A methionine on a helix near the C-terminus marks the binding site on this target, an HK97 gp10 family phage protein from Pseudonocardia dioxanivorans. The site also takes in neighboring helices and the edge of a β-sheet.

Target sequence: MRYRVTGQAELGRLAGRLREAADGGLQRDVNAELRAAAKPVRRAVQAAVLGASFPDAEPAAGGGGESRGLRAGLARATEIHDLSNGVRFAVDGNKVGIERGHRLAQLTDTETAPRWRHPVRGRRDRKWRTQIGRPWFFVTIRGGRPKFEAGVERGMAKTARRIEG

Starting 81-residue minibinder: KFLALIYVLFPVYIAIIYFAREVFEDEDVDDEEREEIKKLLEEVEKEAEKIMDNAEKKGKKLSLHPVHPNPDEYEIEFRFQ

Co-folded model of the target and the binder:
Amino acid sequence: MRYRVTGQAELGRLAGRLREAADGGLQRDVNAELRAAAKPVRRAVQAAVLGASFPDAEPAAGGGGESRGLRAGLARATEIHDLSNGVRFAVDGNKVGIERGHRLAQLTDTETAPRWRHPVRGRRDRKWRTQIGRPWFFVTIRGGRPKFEAGVERGMAKTARRIEG
Amino acid sequence: KFLALIYVLFPVYIAIIYFAREVFEDEDVDDEEREEIKKLLEEVEKEAEKIMDNAEKKGKKLSLHPVHPNPDEYEIEFRFQ
């Protein structure tokens, strides 16, 4: 398709659209698409932590990998925050609902088997389990890079359409 | 990549060239009108170049940043800059 200018007024309107894109419009269009791409990635992070096994550091009699409350808390606490130049994924330790929630987000997200403890069945019986981490947060977000790259392309295409009028 | 922007801005440059030729060949357009149109053409070219520079610089810097110094949160950022 050919773009055509046939008058002075049309040229002035084109200059206005270009100025808007140059004065932050490109960044805004890309930011919106990055935020949209972040939503399926957040859901993938939540699915990863809910499906994590977190094995016991030593076998308990008749037990294994129980961490349902911790996994639910970590999934609930996983948030997307808007930035002026991108998006941020965060685990809000206060929303995990378990003691040391911020540290549990860090300690659980590893392939190297660090040992960590958390209360079993919340705070009521004060029982603790020593468990091993599994990667769920950083690796999953890194794997979402193609979605963010596609978002940048969609944002640039949106800016291009605005310039065309 | 910023191919979509190139596909729009290249035809814009071509359209500007054809329009300028029309104005300078039209004997009914006086020198004052030609000068005003020349200023608009220069503004369009300037703004188009700013967009391309911005897109190139920011597209090269799309990156993933782990954020480690916040003890109350576990964070990672995707930035376009």

Every structure and effect described here is computed, and none rests on a binding measurement. The binder lays two helices against the target's helices, while its first strand covers helical side chains and its second pairs with the target's sheet. Each mutant is made from the best design so far, the incumbent, and compared with it. Residues belong to the binder unless marked as the target's.

What comes of changing Glu22 to Ile in the first helix and Ile37 to Leu in the second? The pair is computed to be neutral, and the starting design stays. Position 22 has little contact before or after, and Leu37 rests on target Gln8 just as isoleucine does.

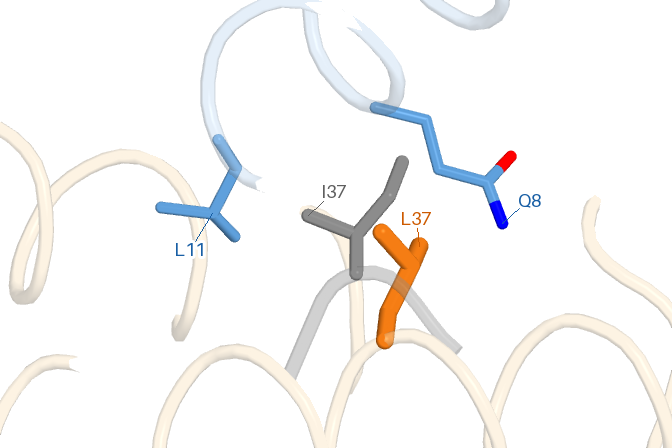
Ile37 to Leu beside target Gln8 and Leu11, with the old side chain gray, the new one orange and target residues blue. The close-ups each come from a single predicted structure, whose polar contacts are dashed; the text counts only contacts that most of the models share.

How does Val44 to Ile fare in the second helix? It is also computed to be neutral and is not kept. The longer side chain adds target Leu14 to its contacts with target Leu11, Ala15 and Leu18, but Glu43 leaves target Ala15, perhaps offsetting the gain.

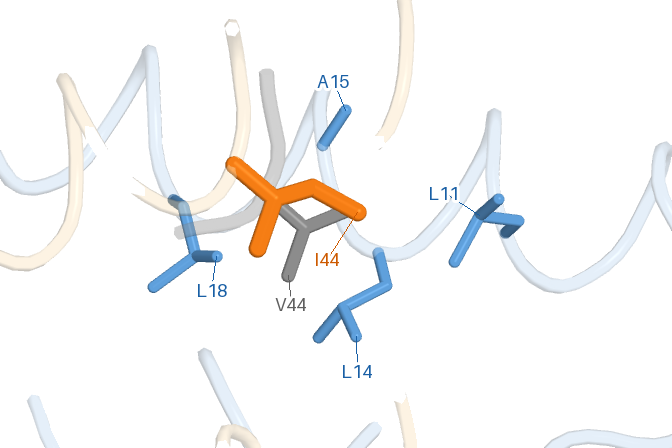
Val44 to Ile among target Leu11, Leu14, Ala15 and Leu18.

What about Phe2 to Tyr in the opening loop, Leu9 to Ile in the first helix and Ala55 to Phe in the second? This mutant is computed to be strongly favorable and becomes the incumbent. Positions 2 and 55 both stay on target Met156, while Tyr2 adds target Val152 and Phe55 adds target Leu26. Ile9 makes no lasting contact. Fuller coverage of this hydrophobic patch is a likely explanation, though no single mutation can be credited.

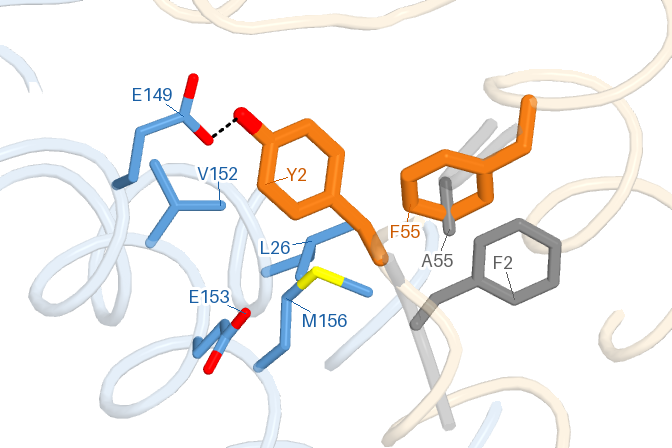
Phe2 to Tyr and Ala55 to Phe near target Leu26, Val152 and Met156.

What does Val12 to Ile do in the first helix? The mutation is computed to be favorable and is carried forward. Both side chains lie against target Leu14, so the contacts do not explain the gain, although the extra carbon may fill the space more snugly.

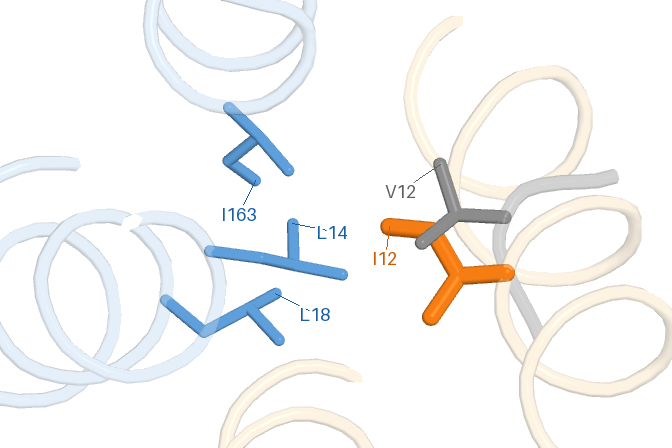
Val12 to Ile near target Leu14, Leu18 and Ile163.

How do Leu64 to Glu in the first strand and Arg79 to Tyr in the second compare? Together they are computed to be strongly unfavorable, with no reliable placement of the binder. In the incumbent, Leu64 lies along target Arg142, and Arg79 touches target Asn85 near the like charge of target Arg88. Both mutations look electrostatically sensible, so losing leucine's nonpolar packing may be the cost, but either could be responsible.

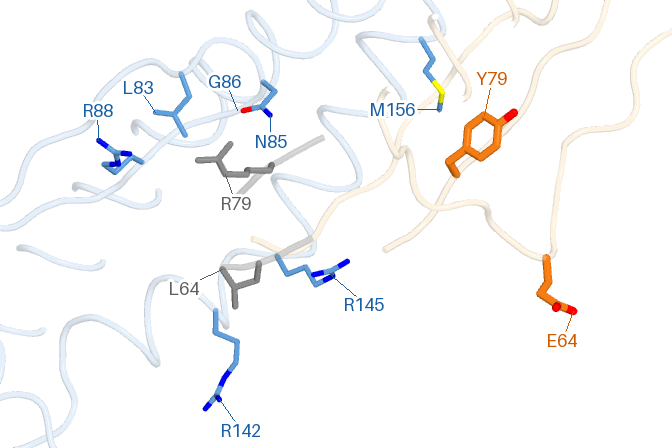
Leu64 to Glu and Arg79 to Tyr, laid onto the incumbent's pose, near target Asn85, Arg88 and Arg142.

What follows from Ile16 to Val in the first helix and Lys50 to Tyr in the second? The result is computed to be strongly unfavorable. Position 16 still only grazes the target, and position 50 still meets target Ala22. Nearby, Ala48 and Ile51 lose target Leu18 and Ala21 respectively, which suggests a shifted helix but hardly explains so large a drop.

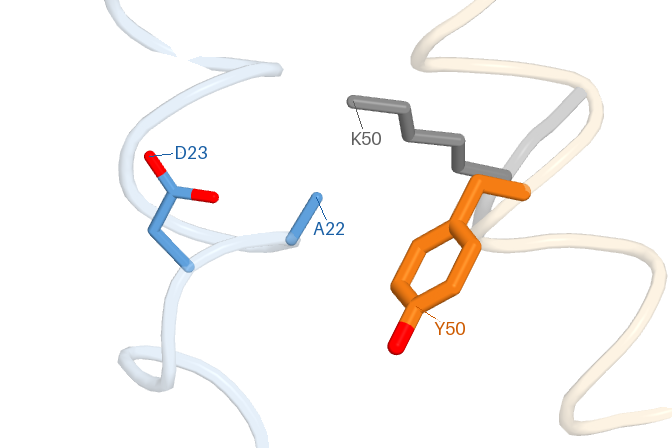
Lys50 to Tyr beside target Ala22 and Asp23.

What if Ile9 to Arg and Ile16 to Leu, both in the first helix, join Gln81 to Ser at the C-terminus? The combination is computed to be strongly unfavorable, and the binder sits differently. Ser81 lacks glutamine's hydrogen bond to target Asn85. Position 9 moves from the fringe of target Leu18 and Ile163 toward target Glu153, possibly because a charge is ill suited to its former nonpolar surroundings.

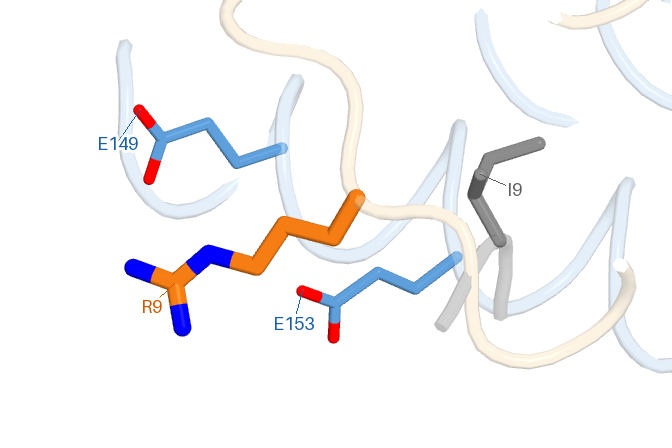
Ile9 to Arg near target Glu149 and Glu153, with the old binder laid onto the new pose.

Where do Ala4 to Pro in the first helix and Phe80 to Tyr in the second strand lead? They are computed to be strongly unfavorable. Pro4 keeps target Ala157 and adds target Met156, which Tyr2 loses. Tyr80 gains a hydrogen bond to target Asn31 but gives up target Val152 and a backbone hydrogen bond to target Gln27. This pair alone cannot show which rearrangement matters.

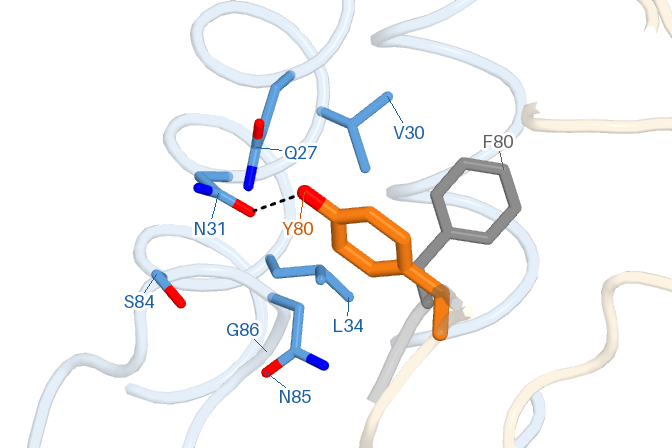
Phe80 to Tyr among target Gln27, Val30, Asn31 and Asn85.

What is the effect of Ile51 to Phe in the second helix, with Leu62 to Met and Phe78 to Glu in the strands? It is computed to be strongly unfavorable, and no dependable complex emerges. In the incumbent, Ile51 covers target Leu18, Ala21 and Ala22, while Leu62 and Phe78 meet at target Arg145 and Phe148. Burying a carboxylate in place of a ring is plausibly costly, though the other mutations may contribute.

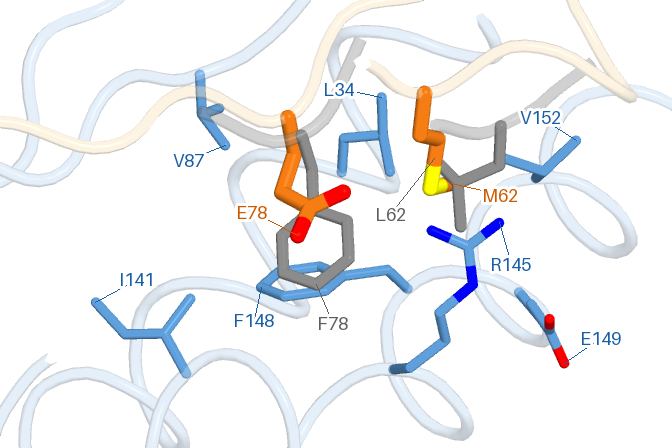
Leu62 to Met and Phe78 to Glu around target Ile141, Arg145 and Phe148.

And Leu62 to Phe alone? This too is computed to be strongly unfavorable. The ring keeps target Arg145, Glu149 and Val152, but loses target Leu34 and Phe148 and the backbone hydrogen bond to target Arg145. Leu5 also comes away from target Leu26, Met156 and Thr159. The ring probably fits leucine's recess poorly and displaces other packing.

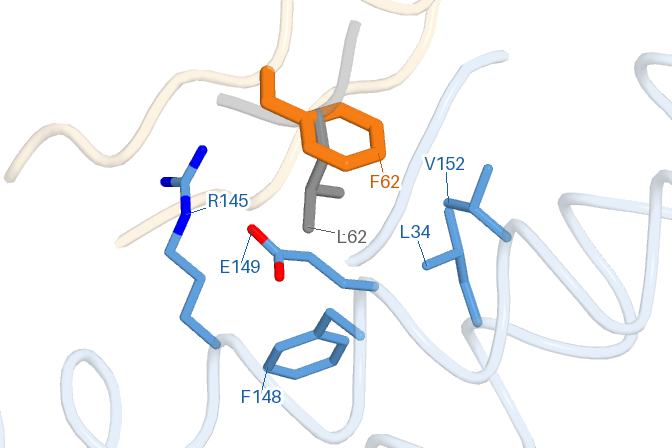
Leu62 to Phe near target Leu34, Arg145, Phe148 and Val152.

How does the second helix respond to Ile37 to Gln, Ala48 to Pro and Phe55 to His? The set is computed to be strongly unfavorable, leaving the binder's position uncertain. The original residues touch target Gln8, target Leu18, and target Leu26 and Met156, respectively. A mid-helix proline may disrupt the backbone, and the other mutations make nonpolar contacts more polar, but these effects cannot be separated.

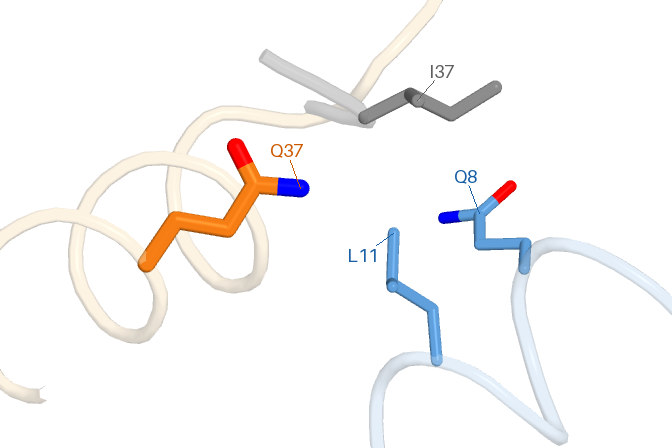
Ile37 to Gln, laid onto the incumbent's pose, beside target Gln8 and Leu11.

What does Phe80 to Tyr do by itself? It is computed to be strongly unfavorable, so this mutation needs no help from Pro4 to do harm. Tyrosine again hydrogen-bonds to target Asn31 while losing target Val152 and Gln27. Accommodating the hydroxyl seems to draw the ring from its hydrophobic seat, at a cost that new hydrogen bonds do not repay.

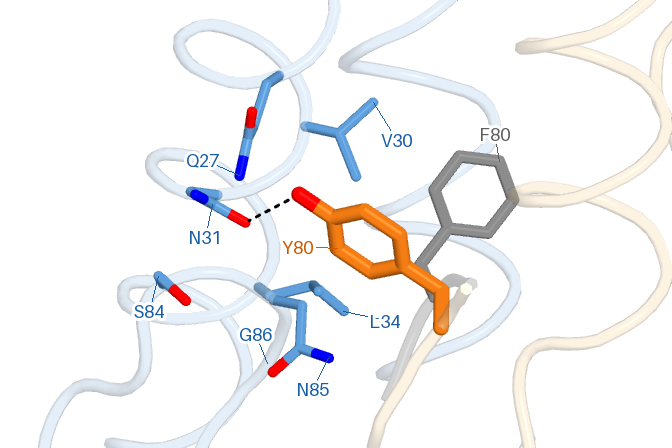
Phe80 to Tyr near target Val30, Asn31, Leu34 and Asn85.

What happens with Val8 to Gln in the first helix and Glu73 to Lys in the second strand? The mutant is computed to be unfavorable. Valine touches target Ala160, Ile163 and Glu164, whereas glutamine retains only the first. Lys73 gains a backbone hydrogen bond to target Gln106, which may not make up for the lost packing.

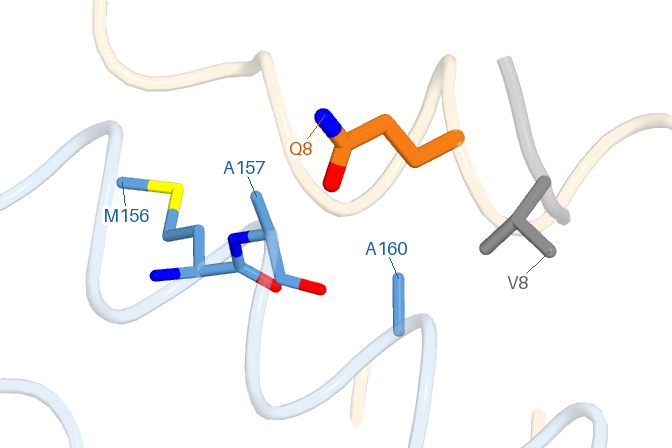
Val8 to Gln near target Met156, Ala157 and Ala160, with the old binder laid onto the new pose.

How about Val8 to Ile, with Leu40 to Tyr in the second helix and Glu75 to Ala in the second strand? These are computed to be unfavorable as well. Tyr40 adds target Gly12, but Ile8 loses target Glu164, and Ala75 cannot form glutamate's salt bridge with target Arg88. Ala4 and Leu5 also shed contacts, so both the missing charge pair and a disturbed first helix are possible causes.

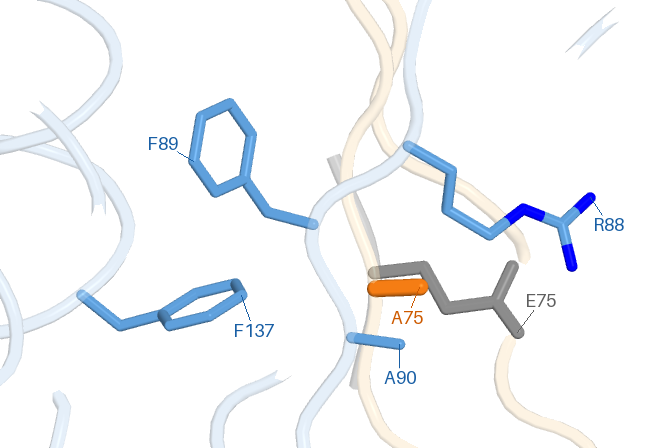
Glu75 to Ala beside target Arg88 and Ala90.

What results from Lys1 to Ser at the N-terminus and Phe78 to Trp in the second strand? The pair is computed to be favorable and gives a new incumbent. Position 1 remains at the margin of the interface. Trp78 preserves backbone pairing with target Val87 and packing on target Arg145 and Phe148. It also reaches target Arg142 and trades packing on target Ile141 for a hydrogen bond to that residue's backbone. The indole NH, which phenylalanine lacks, offers a plausible reason, although Trp78 is not tested alone.

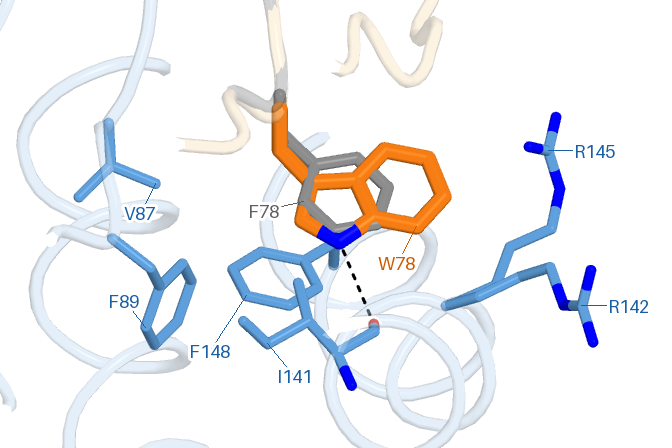
Phe78 to Trp among target Val87, Ile141, Arg142, Arg145 and Phe148.

How does the second strand take Glu75 to Asp, Ile76 to Tyr and Gln81 to Asn? The change is computed to be strongly unfavorable. The shorter Asp75 keeps the salt bridge to target Arg88 but no longer packs against it or target Ala90, and Asn81 loses the hydrogen bond to target Asn85. Tyr76 meets the same target Phe137, Phe138 and Ile141 as isoleucine. Shorter reach and added bulk may both count.

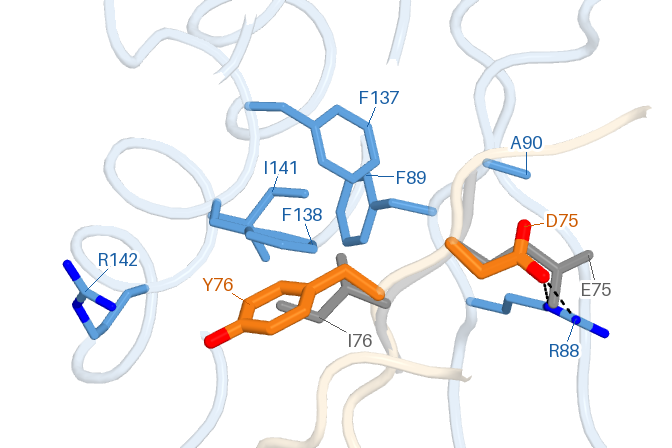
Ile76 to Tyr and Glu75 to Asp near target Arg88, Phe137, Phe138 and Ile141.

What does Tyr74 to Arg bring to the same strand? It is computed to be strongly unfavorable. Arginine keeps backbone pairing with target Val91, replaces a hydrogen bond to target Asp109 with a salt bridge, and adds target Phe138. These contacts do not explain the decline. Perhaps taking a flexible, charged side chain out of water costs more than the salt bridge returns.

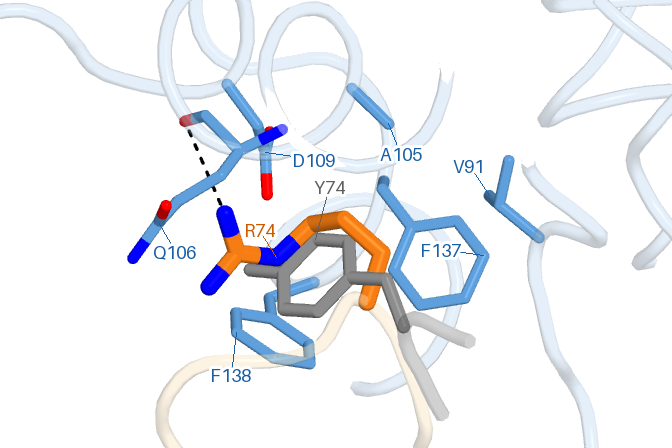
Tyr74 to Arg among target Val91, Gln106, Asp109 and Phe137.

The best design overall carries Lys1 to Ser, Phe2 to Tyr, Leu9 to Ile, Val12 to Ile, Ala55 to Phe and Phe78 to Trp. Together these are computed to be strongly favorable relative to the start, and the interface is predicted with confidence.

Final sequence: SYLALIYVIFPIYIAIIYFAREVFEDEDVDDEEREEIKKLLEEVEKEAEKIMDNFEKKGKKLSLHPVHPNPDEYEIEWRFQ

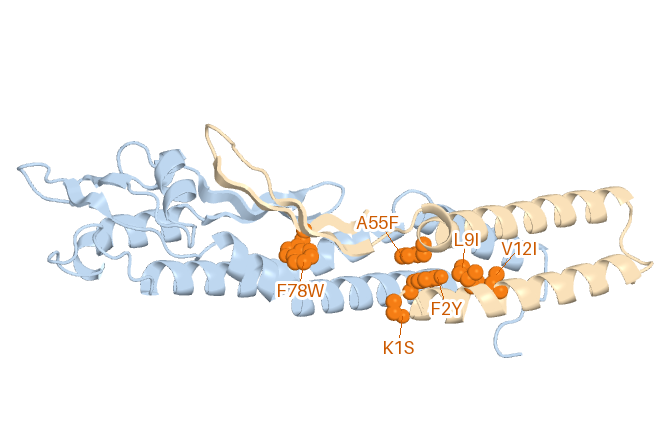
The final complex, with the target pale blue, the binder pale orange and side chains that differ from the start as orange spheres.

The predictions favor a binder that covers the target's helices with closely fitted, largely nonpolar side chains. Tyr2, Leu5 and Phe55 surround target Met156, Val8 sits on target Ala160 and Ile163, Ile12 meets target Leu14, and Leu62 reaches target Phe148 and Val152. Position 44 accepts valine or isoleucine.

Along the target's sheet, they favor a paired strand with Tyr74, Ile76, Trp78 and Phe80 packing on one face, glutamates at 75 and 77 meeting target Arg88 on the other, and Gln81 reaching target Asn85. The clearest things to avoid, each tested alone, are phenylalanine at 62, arginine at 74 and tyrosine at 80. Combined mutations argue less firmly against charges at 9, 64 and 78, proline within the second helix, and shorter side chains at 75 and 81. For predicted binding, a new polar contact appears worthwhile only where the side chain also suits the surrounding hydrophobic surface.